Nanobody design against a DUF3310 domain protein

The surface this nanobody covers is mostly helical, with aromatic and aliphatic side chains, a glycine-rich turn and several charged residues. It belongs to a DUF3310 domain-containing protein from Hyphomicrobiales, and the sequence shown may be just one domain of it.

Target: MTHRHIDPKGWTLAKIDDVIGYGGLPAWLELRDAVRSDPNLLPKIRRIASHGTKHGEDIDAYRFWLNIADHLEGEHKAKAAPVGE

Starting nanobody: EVQLVESGGGLVQAGGSLRLSCAASGRSSRVPYVGWFRQAPGKERTFVARINLILDSTYYADSVKGRFTISRDNAKNTVYLQMNSLKPEDTAIYYCAAGTGAESEESFPYWGQGTQVTVSS

Predicted complex (target, then binder):
């Protein structure tokens, strides 16, 4: 928990970094579900994951989440566009 | 530490079907990929299929595409390999593996004991 008076349900850069860098699979599934509900989280995830691949202790986790962000962005675009055009 | 236990192997006639299960226990590591590998007698172990546990996306070796399906039970820590249209060349020990990478055995630090599949003509 942070003392920054952040809404506990809010997905801050710090929370995303904690989840990707130190969370287990259940926390990763929560982040996935959050992105599926709010694709505006994708820029935050990409920012955190890009920095983590260069500076993080678990580089593989951050590289994985760059892949996940690409896939989830593709899911969102497919839902927003009509089939066939 | 992750422990993996395979089951569902056995003897089946060519053209038949089997479903393998991989039960996972111990969730101390972030291992979002689960895959199946197989080793025929006297040969190197080769990749069969994998699933991404975060996305449920799948990837298959060319030799099994259209015949094998990897899936998972959302309520259980279990991954399945449904094997249809089995051929004698599918005869092998099938291993479940878990890891963080996507491409090779080196990306999978955790392995089960293996289960024998024998396909007779």
């Amino acid at each position: 928990m942070t003392h920054r008076h952040i809404d506990p349900k809010g997905w801050t850069l710090a929370k995303i970094d904690d989840v990707i860098g130190y969370g287990g699979l259940p926390a990763w599934l929560e982040l996935r579900d959050a992105v599926r509900s709010d694709p505006n989280l994708l820029p935050k995830i990409r920012r955190i994951a890009s920095h983590g691949t260069k500076h993080g202790e678990d580089i593989d986790a951050y590289r994985f989440w760059l892949n996940i962000a690409d896939h989830l962005e593709g899911e969102h675009k497919a839902k927003a566009a009509p089939v066939g055009e | 530490e992750v422990q993996l236990v395979e089951s569902g192997g056995g003897l089946v006639q060519a053209g038949g079907s089997l479903r393998l299960s991989c039960a996972a226990s111990g969730r101390s590591s972030r291992v979002p990929y689960v895959g199946w590998f197989r080793q025929a007698p006297g040969k190197e172990r080769t990749f069969v299929a994998r699933i991404n546990l975060i996305l449920d996306s799948t990837y298959y070796a060319d030799s099994v595409k259209g015949r094998f399906t990897i899936s998972r039970d959302n309520a259980k820590n279990t991954v399945y390999l449904q094997m249809n249209s089995l051929k004698p060349e599918d005869t092998a020990i099938y291993y479940c593996a878990a890891g963080t990478g996507a491409e090779s055995e080196e990306s999978f630090p955790y392995w089960g004991q293996g289960t024998q599949v024998t396909v007779s003509s």

All structures and binding effects here come from computation, and none is an experimental measurement. Residues are numbered sequentially along each chain, with no antibody numbering scheme. Mutations are always in the nanobody, and each design is compared with its parent, the best design up to that point.

1. Q: What does L55N do in CDR2, where Leu55 rests against the target's Ile68 and His71? A: It is strongly disfavored by the calculation, and the nanobody no longer settles into a reliable pose. Asparagine is close to leucine in size but polar, so it probably makes a poor partner for this largely nonpolar stretch of helix.

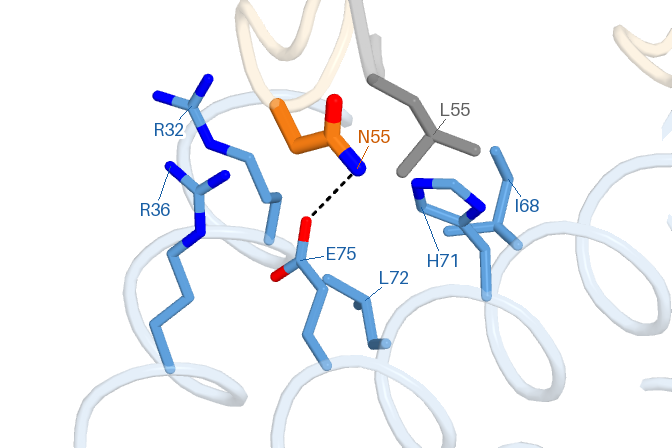
L55N near target Ile68, His71 and Leu72, with the old side chain in gray, the new one in orange and target residues in blue. In every panel, a dashed line is a polar contact in that particular model; some don't hold up in repeat predictions, and the text doesn't count them.

2. Q: Thr100 in CDR3 only grazes the target's Asp60, so how does T100I fare? A: It comes out ahead in the prediction and becomes the parent. Ile100 lies against the target's Trp28, Asp60, Ala61 and Phe64. Trading a hydroxyl for more hydrocarbon likely lets CDR3 join the aromatic patch that the other loops already touch.

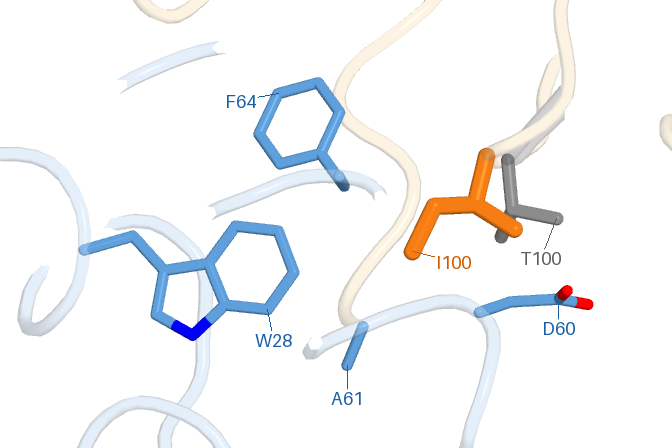
T100I with target Trp28, Asp60, Ala61 and Phe64.

3. Q: What about R30F/L55Y? Arg30 in CDR1 hydrogen-bonds to the target backbone at Ile20 and Gly21, contacts Gly23 and Trp28, and forms a salt bridge with Asp58. Leu55 touches target Ile68, His71 and Leu72. A: The pair is predicted to diminish binding sharply, and no dependable pose emerges. Phenylalanine cannot supply arginine's charge or hydrogen bonds, and tyrosine may fit poorly in leucine's place. Either could be responsible.

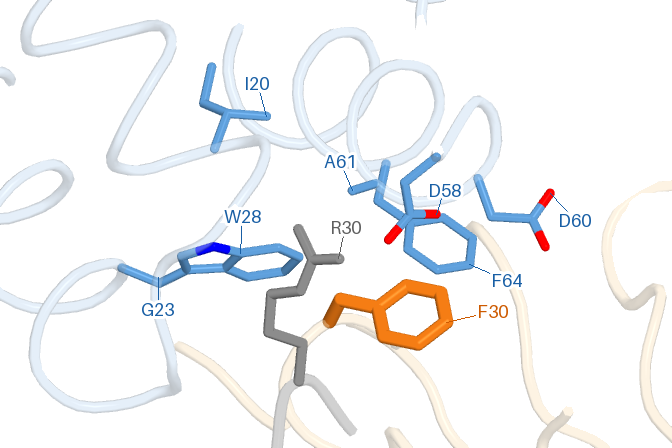
R30F with target residues including Ile20, Gly23, Trp28 and Asp58.

4. Q: How does S29D/I54V compare? Ser29 in CDR1 brushes the target's Leu25. Ile54 in CDR2 sits among target Trp28, Leu29, Arg32, Phe64 and Ile68, with a backbone hydrogen bond to that arginine. A: The calculation favors it, and both mutations carry forward. Asp29 has no lasting target contact. Val54 gives up Trp28 but keeps the rest, and the nanobody's Leu53 now meets target Leu25. The smaller valine may let CDR2 settle differently, though the gain cannot be assigned to either mutation.

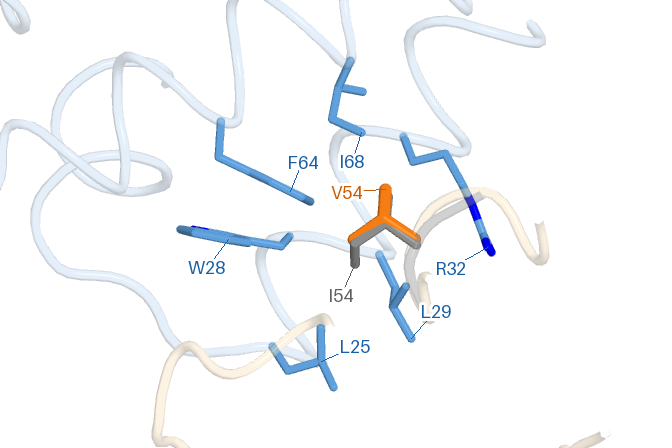
I54V with target Leu25, Trp28, Leu29, Arg32, Phe64 and Ile68.

5. Q: Pro32 in CDR1 leans on the target's Trp28 and Phe64. What follows from P32R? A: This design falls behind in the prediction. The new arginine keeps those contacts, reaches target Gly24 and Leu25, and hydrogen-bonds to the backbone of Gly23. Meanwhile, the nanobody's Arg30 loses its hold on Ile20, Gly21 and Gly23. Replacing the rigid proline may reshape CDR1, so that new contacts come at a neighbor's expense.

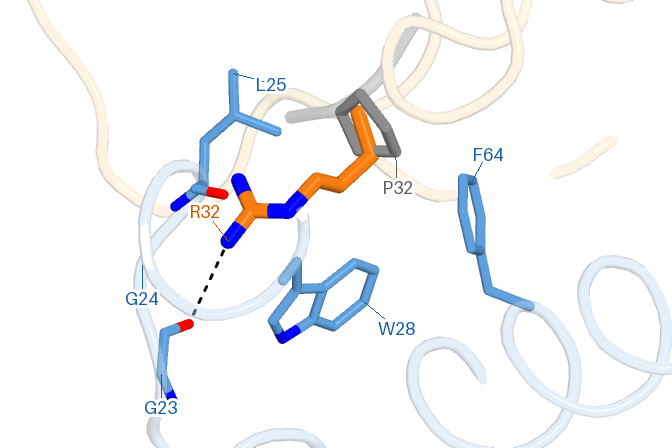
P32R with target Gly23, Gly24, Leu25, Trp28 and Phe64.

6. Q: What happens with V54W/L55A? Val54 nestles among target Leu29, Arg32, Phe64 and Ile68, while Leu55 covers Ile68, His71 and Leu72. A: The design lands far behind its parent in the prediction, with no trustworthy placement on the target. Tryptophan may crowd a spot that suits valine, and alanine probably leaves leucine's patch uncovered. Extra bulk at one position need not make up for a gap at the next.

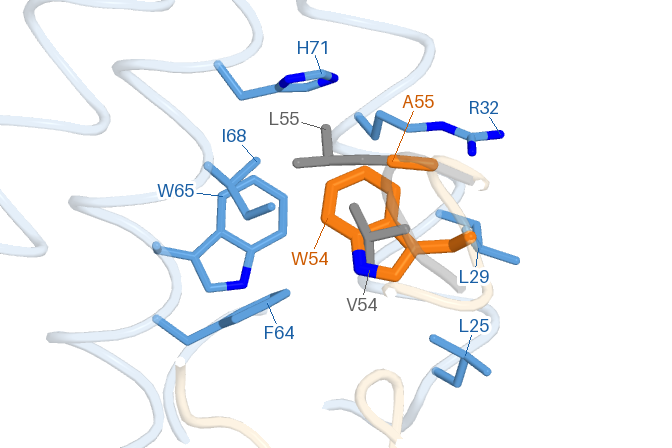
V54W and L55A with target residues including Leu29, Arg32, Phe64, Ile68 and His71.

7. Q: Where does R30Y/I100L land? Arg30 bonds to the target's backbone turn and pairs with Asp58, and Ile100 contacts target Trp28, Asp60, Ala61 and Phe64. A: It is heavily disfavored by the calculation. Tyr30 lies against Gly23 and Gly24 without the hydrogen bonds or salt bridge, while Leu100 keeps its predecessor's partners except Ala61. The lost polar interactions look like the larger cost, although the mutations are not tested separately.

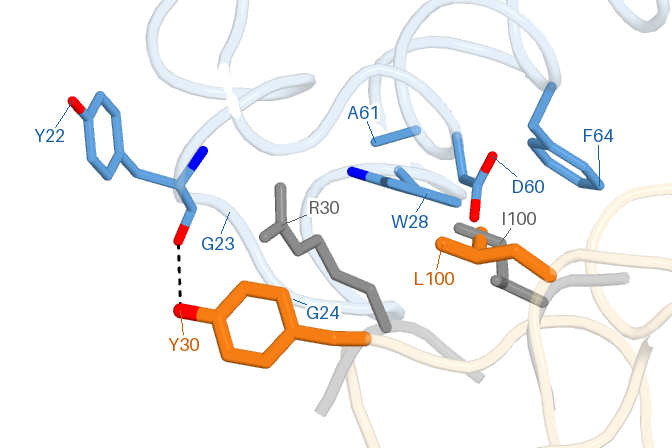
R30Y and I100L with target residues including Gly23, Gly24, Trp28, Asp60 and Phe64.

8. Q: And N52R/I100L? Asn52 in CDR2 touches the target's Phe64, which Ile100 also contacts along with Trp28, Asp60 and Ala61. A: Predicted binding drops steeply, and the pose becomes uncertain. A long, charged arginine may be hard to accommodate beside Phe64. Leu100 still allowed a pose in the previous design, which casts suspicion on Arg52 without clearing the leucine.

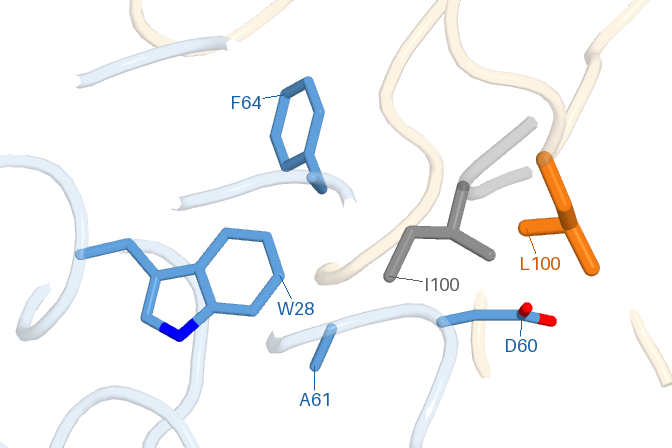
I100L with target Trp28, Asp60, Ala61 and Phe64.

9. Q: What comes of P32F/V54F? Pro32 meets target Trp28 and Phe64, and Val54 meets target Leu29, Arg32, Phe64 and Ile68. A: The calculation disfavors it by a wide margin. Both phenylalanines keep the old contacts, with Phe32 adding target Leu25 and Phe54 adding Trp28 and Trp65. Yet the nanobody's Arg30 lets go of Ile20, Gly21 and Gly23, as it does with P32R. The rings may displace CDR1, a reminder that touching more of the target need not mean a better fit.

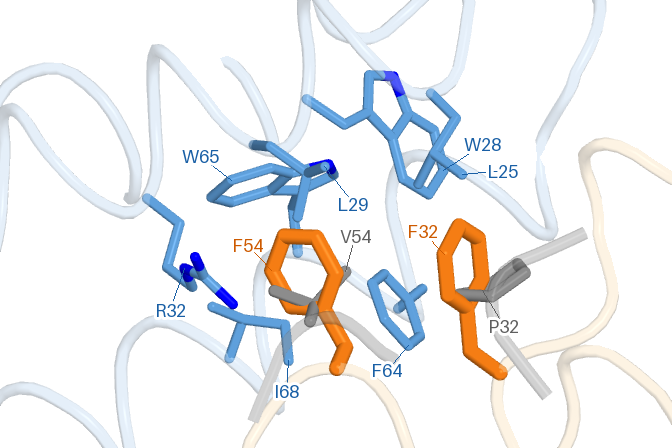
V54F and P32F with target residues including Leu25, Trp28, Phe64, Trp65 and Ile68.

10. Q: Gly101 in CDR3 has no persistent contact with the target. What does G101R do? A: It is predicted to boost binding, and this design becomes the parent. Arg101 lies against target Asp60 and forms a salt bridge with it. That pairing apparently outweighs both the like charge of nearby target Arg63 and the loss of contact between the nanobody's Ile100 and target Phe64.

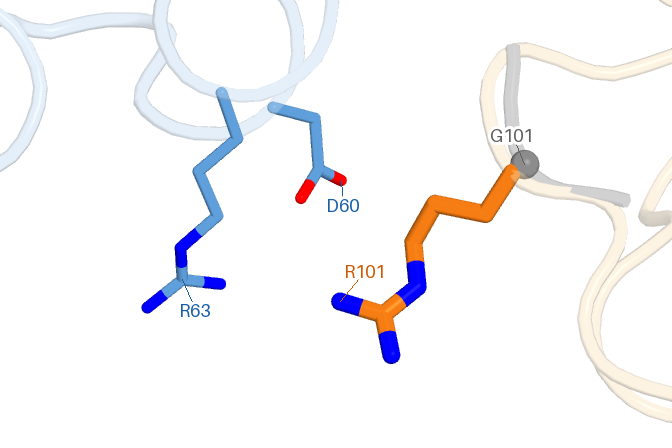
G101R with target Asp60 and Arg63.

11. Q: What is the effect of S57T, at a CDR2 serine that makes no regular contact with the target? A: The prediction is essentially unchanged, so the parent stays. Thr57 just skims target His71, and an extra methyl group at the rim probably buries too little surface to matter.

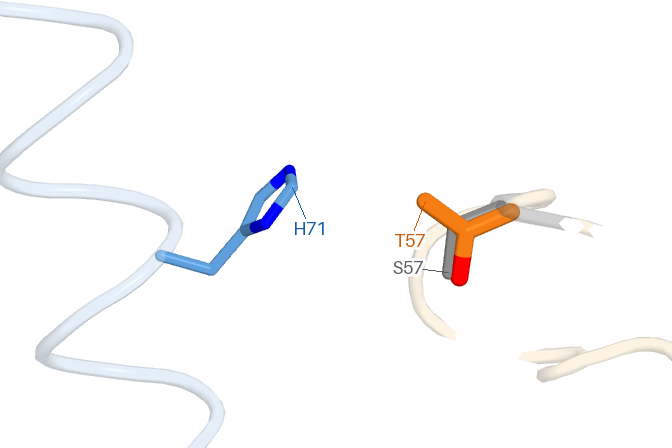
S57T with target His71.

12. Q: Gly99 in CDR3 likewise has no stable target contact. How does G99A do? A: It comes out level in the prediction and is not kept. Ala99 stays clear of the target, while neighboring Ile100 regains target Phe64 and loses Ala61. The loop seems to trade one contact for another with no net benefit.

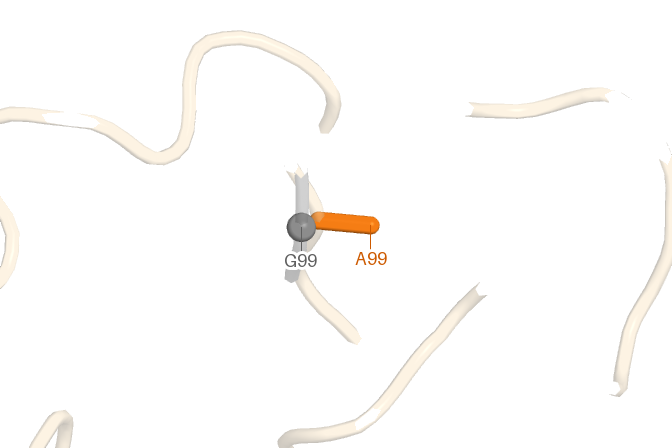
G99A, with no target residue close enough to be drawn.

13. Q: What does P32V do at the proline that sits against target Trp28 and Phe64? A: It is disfavored by the calculation. Val32 touches the same residues, and the nanobody's Ile100 even recovers target Phe64, so the contacts do not explain the decline. Proline's restraint on the CDR1 backbone may be what counts, which would also fit the arginine and phenylalanine results.

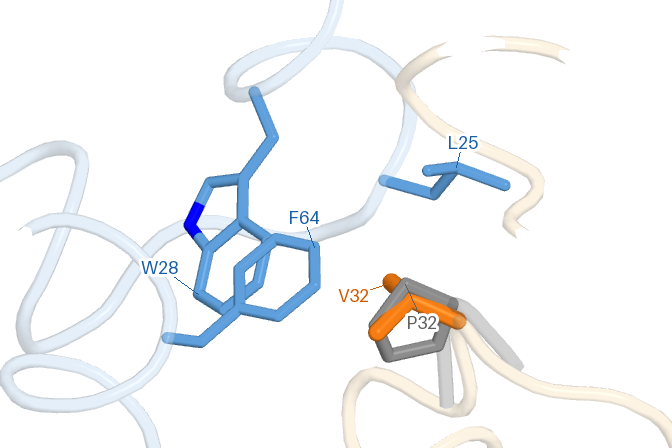
P32V with target Leu25, Trp28 and Phe64.

14. Q: How does R30Y/L53Y turn out? Arg30 hydrogen-bonds to the backbone of target Gly21, contacts Gly23 and Trp28, and pairs with Asp58. Leu53 in CDR2 touches target Leu25. A: The prediction puts it well behind the parent. Tyr53 still reaches Leu25, but Tyr30 is left with only Gly24. Losing arginine's polar network is again the likelier cause, though Tyr53 may contribute.

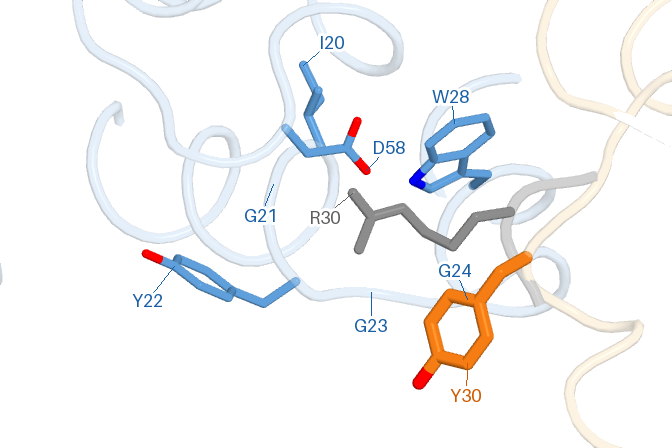
R30Y with target residues including Gly21, Gly23, Gly24, Trp28 and Asp58.

15. Q: What about P32H/L55W, which replaces the proline on target Trp28 and Phe64 and the leucine on Ile68, His71 and Leu72? A: It is predicted to diminish binding greatly, and no convincing pose is found. Histidine lacks proline's backbone constraint, and tryptophan may be too bulky for leucine's site. Other substitutions at each position already fare poorly on their own, so both could play a part.

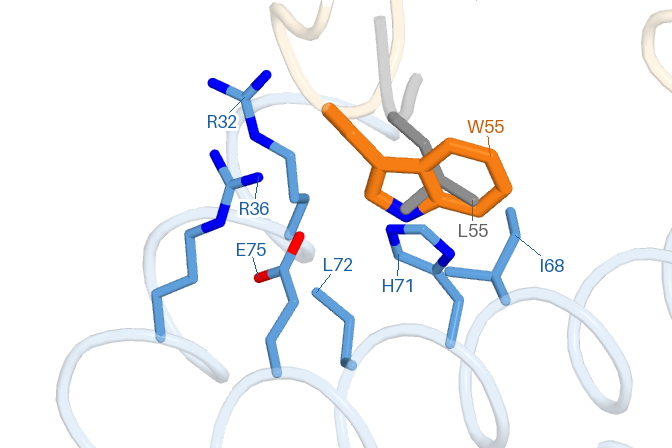
L55W with target residues including Ile68, His71 and Leu72.

16. Q: What does R30Y/L53T give, with Arg30 starting out bonded to target Gly21 and Asp58, and Leu53 resting on Leu25? A: This pair also comes out far behind in the prediction. Tyr30 only glances off target Tyr22, Gly23 and Gly24, and Thr53 makes faint contact with target Leu25, Leu29 and Arg32. Both sites loosen, but Tyr30 has now fared badly with three different companion mutations, which points to the missing arginine as a shared cause.

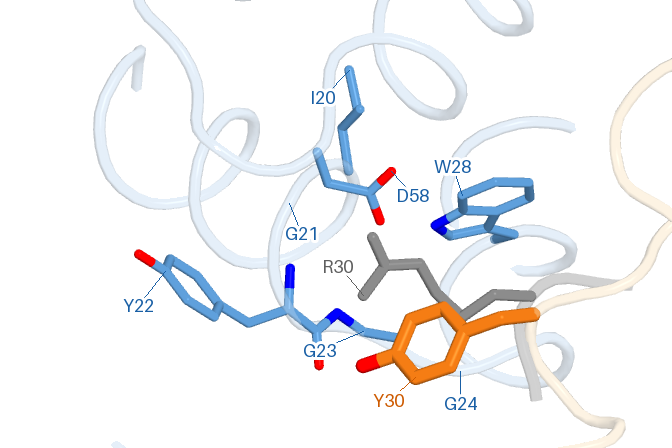
R30Y with target residues including Gly21, Tyr22, Gly23, Gly24 and Asp58.

17. Q: How does V54N/R101Y perform? Val54 sits among target Leu29, Arg32, Phe64 and Ile68, and Arg101 pairs with Asp60, close to Arg63. A: The calculation strongly disfavors it and cannot place the nanobody with confidence. Asparagine brings a polar amide to a mostly hydrophobic site, while tyrosine cannot form the salt bridge. Both are plausible costs, and their shares are unknown.

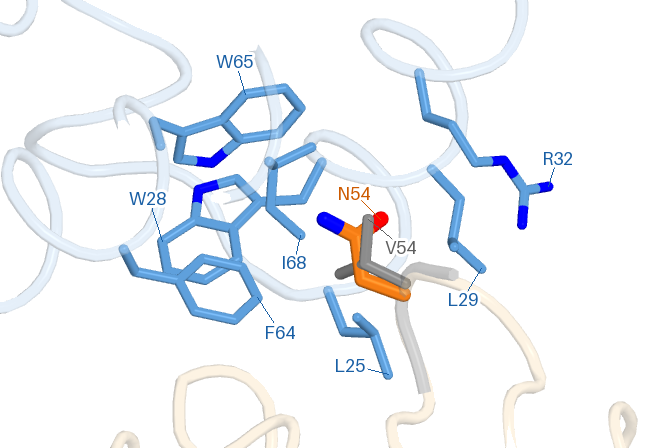
V54N with target residues including Leu29, Arg32, Phe64 and Ile68.

18. Q: Glu103 in CDR3 has no sustained contact with the target. What does E103D do? A: Predicted binding stays about the same, and the parent is retained. Asp103 keeps the charge and also stays off the target, which probably explains the tie. A backbone hydrogen bond appears between the nanobody's Asp29 and target Leu25, without a clear benefit.

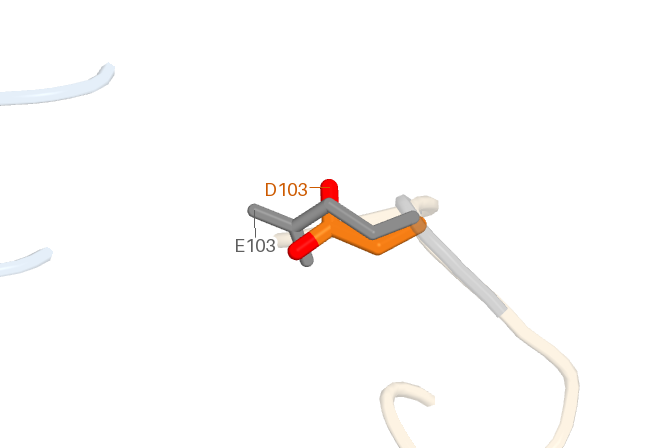
E103D, with no target residue close enough to be drawn.

The best overall is design 10, which carries S29D/I54V/T100I/G101R. It comes out far ahead of the starting nanobody in the prediction, and its interface is modelled with confidence.

Final nanobody: EVQLVESGGGLVQAGGSLRLSCAASGRSDRVPYVGWFRQAPGKERTFVARINLVLDSTYYADSVKGRFTISRDNAKNTVYLQMNSLKPEDTAIYYCAAGIRAESEESFPYWGQGTQVTVSS

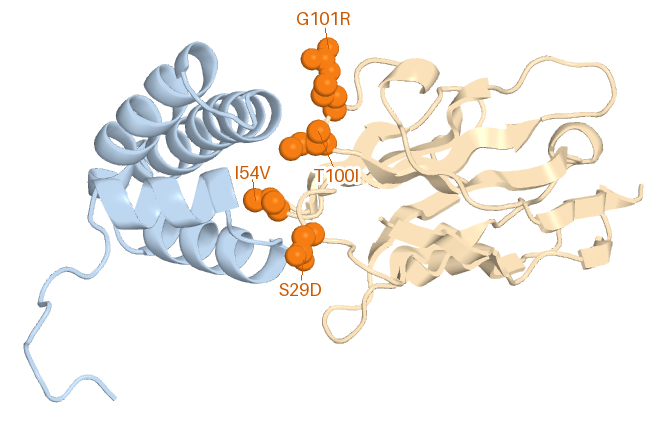
The final complex, with the target in pale blue, the nanobody in pale orange and side chains that differ from the start as orange spheres.

The predictions favor a binder that covers the target's hydrophobic patch with modestly sized side chains and meets the neighboring aspartates with arginines. In CDR1, they favor Arg30, which links the backbone of the target's glycine-rich turn to Asp58, and Pro32, which sits on target Trp28 and Phe64. The nanobody's Tyr33 and Asn52 also contact Phe64.

In CDR2, the preference is for aliphatic residues: Leu53 on target Leu25, Val54 among target Leu29, Arg32, Phe64 and Ile68, and Leu55 on target Ile68, His71 and Leu72. In CDR3, the calculation favors a hydrophobic Ile100 by target Asp60 and Ala61, and a positive Arg101 to pair with Asp60. Small changes at nanobody positions 57, 99 and 103 make little predicted difference.

The predictions argue against replacing Pro32 or putting a polar asparagine at position 55. They also discourage aromatic rings at 30, 54 and 55, asparagine at 54 and arginine at 52, although that evidence comes only from paired mutations. Added contacts deserve particular caution when they cost Arg30 its hold on the target's backbone.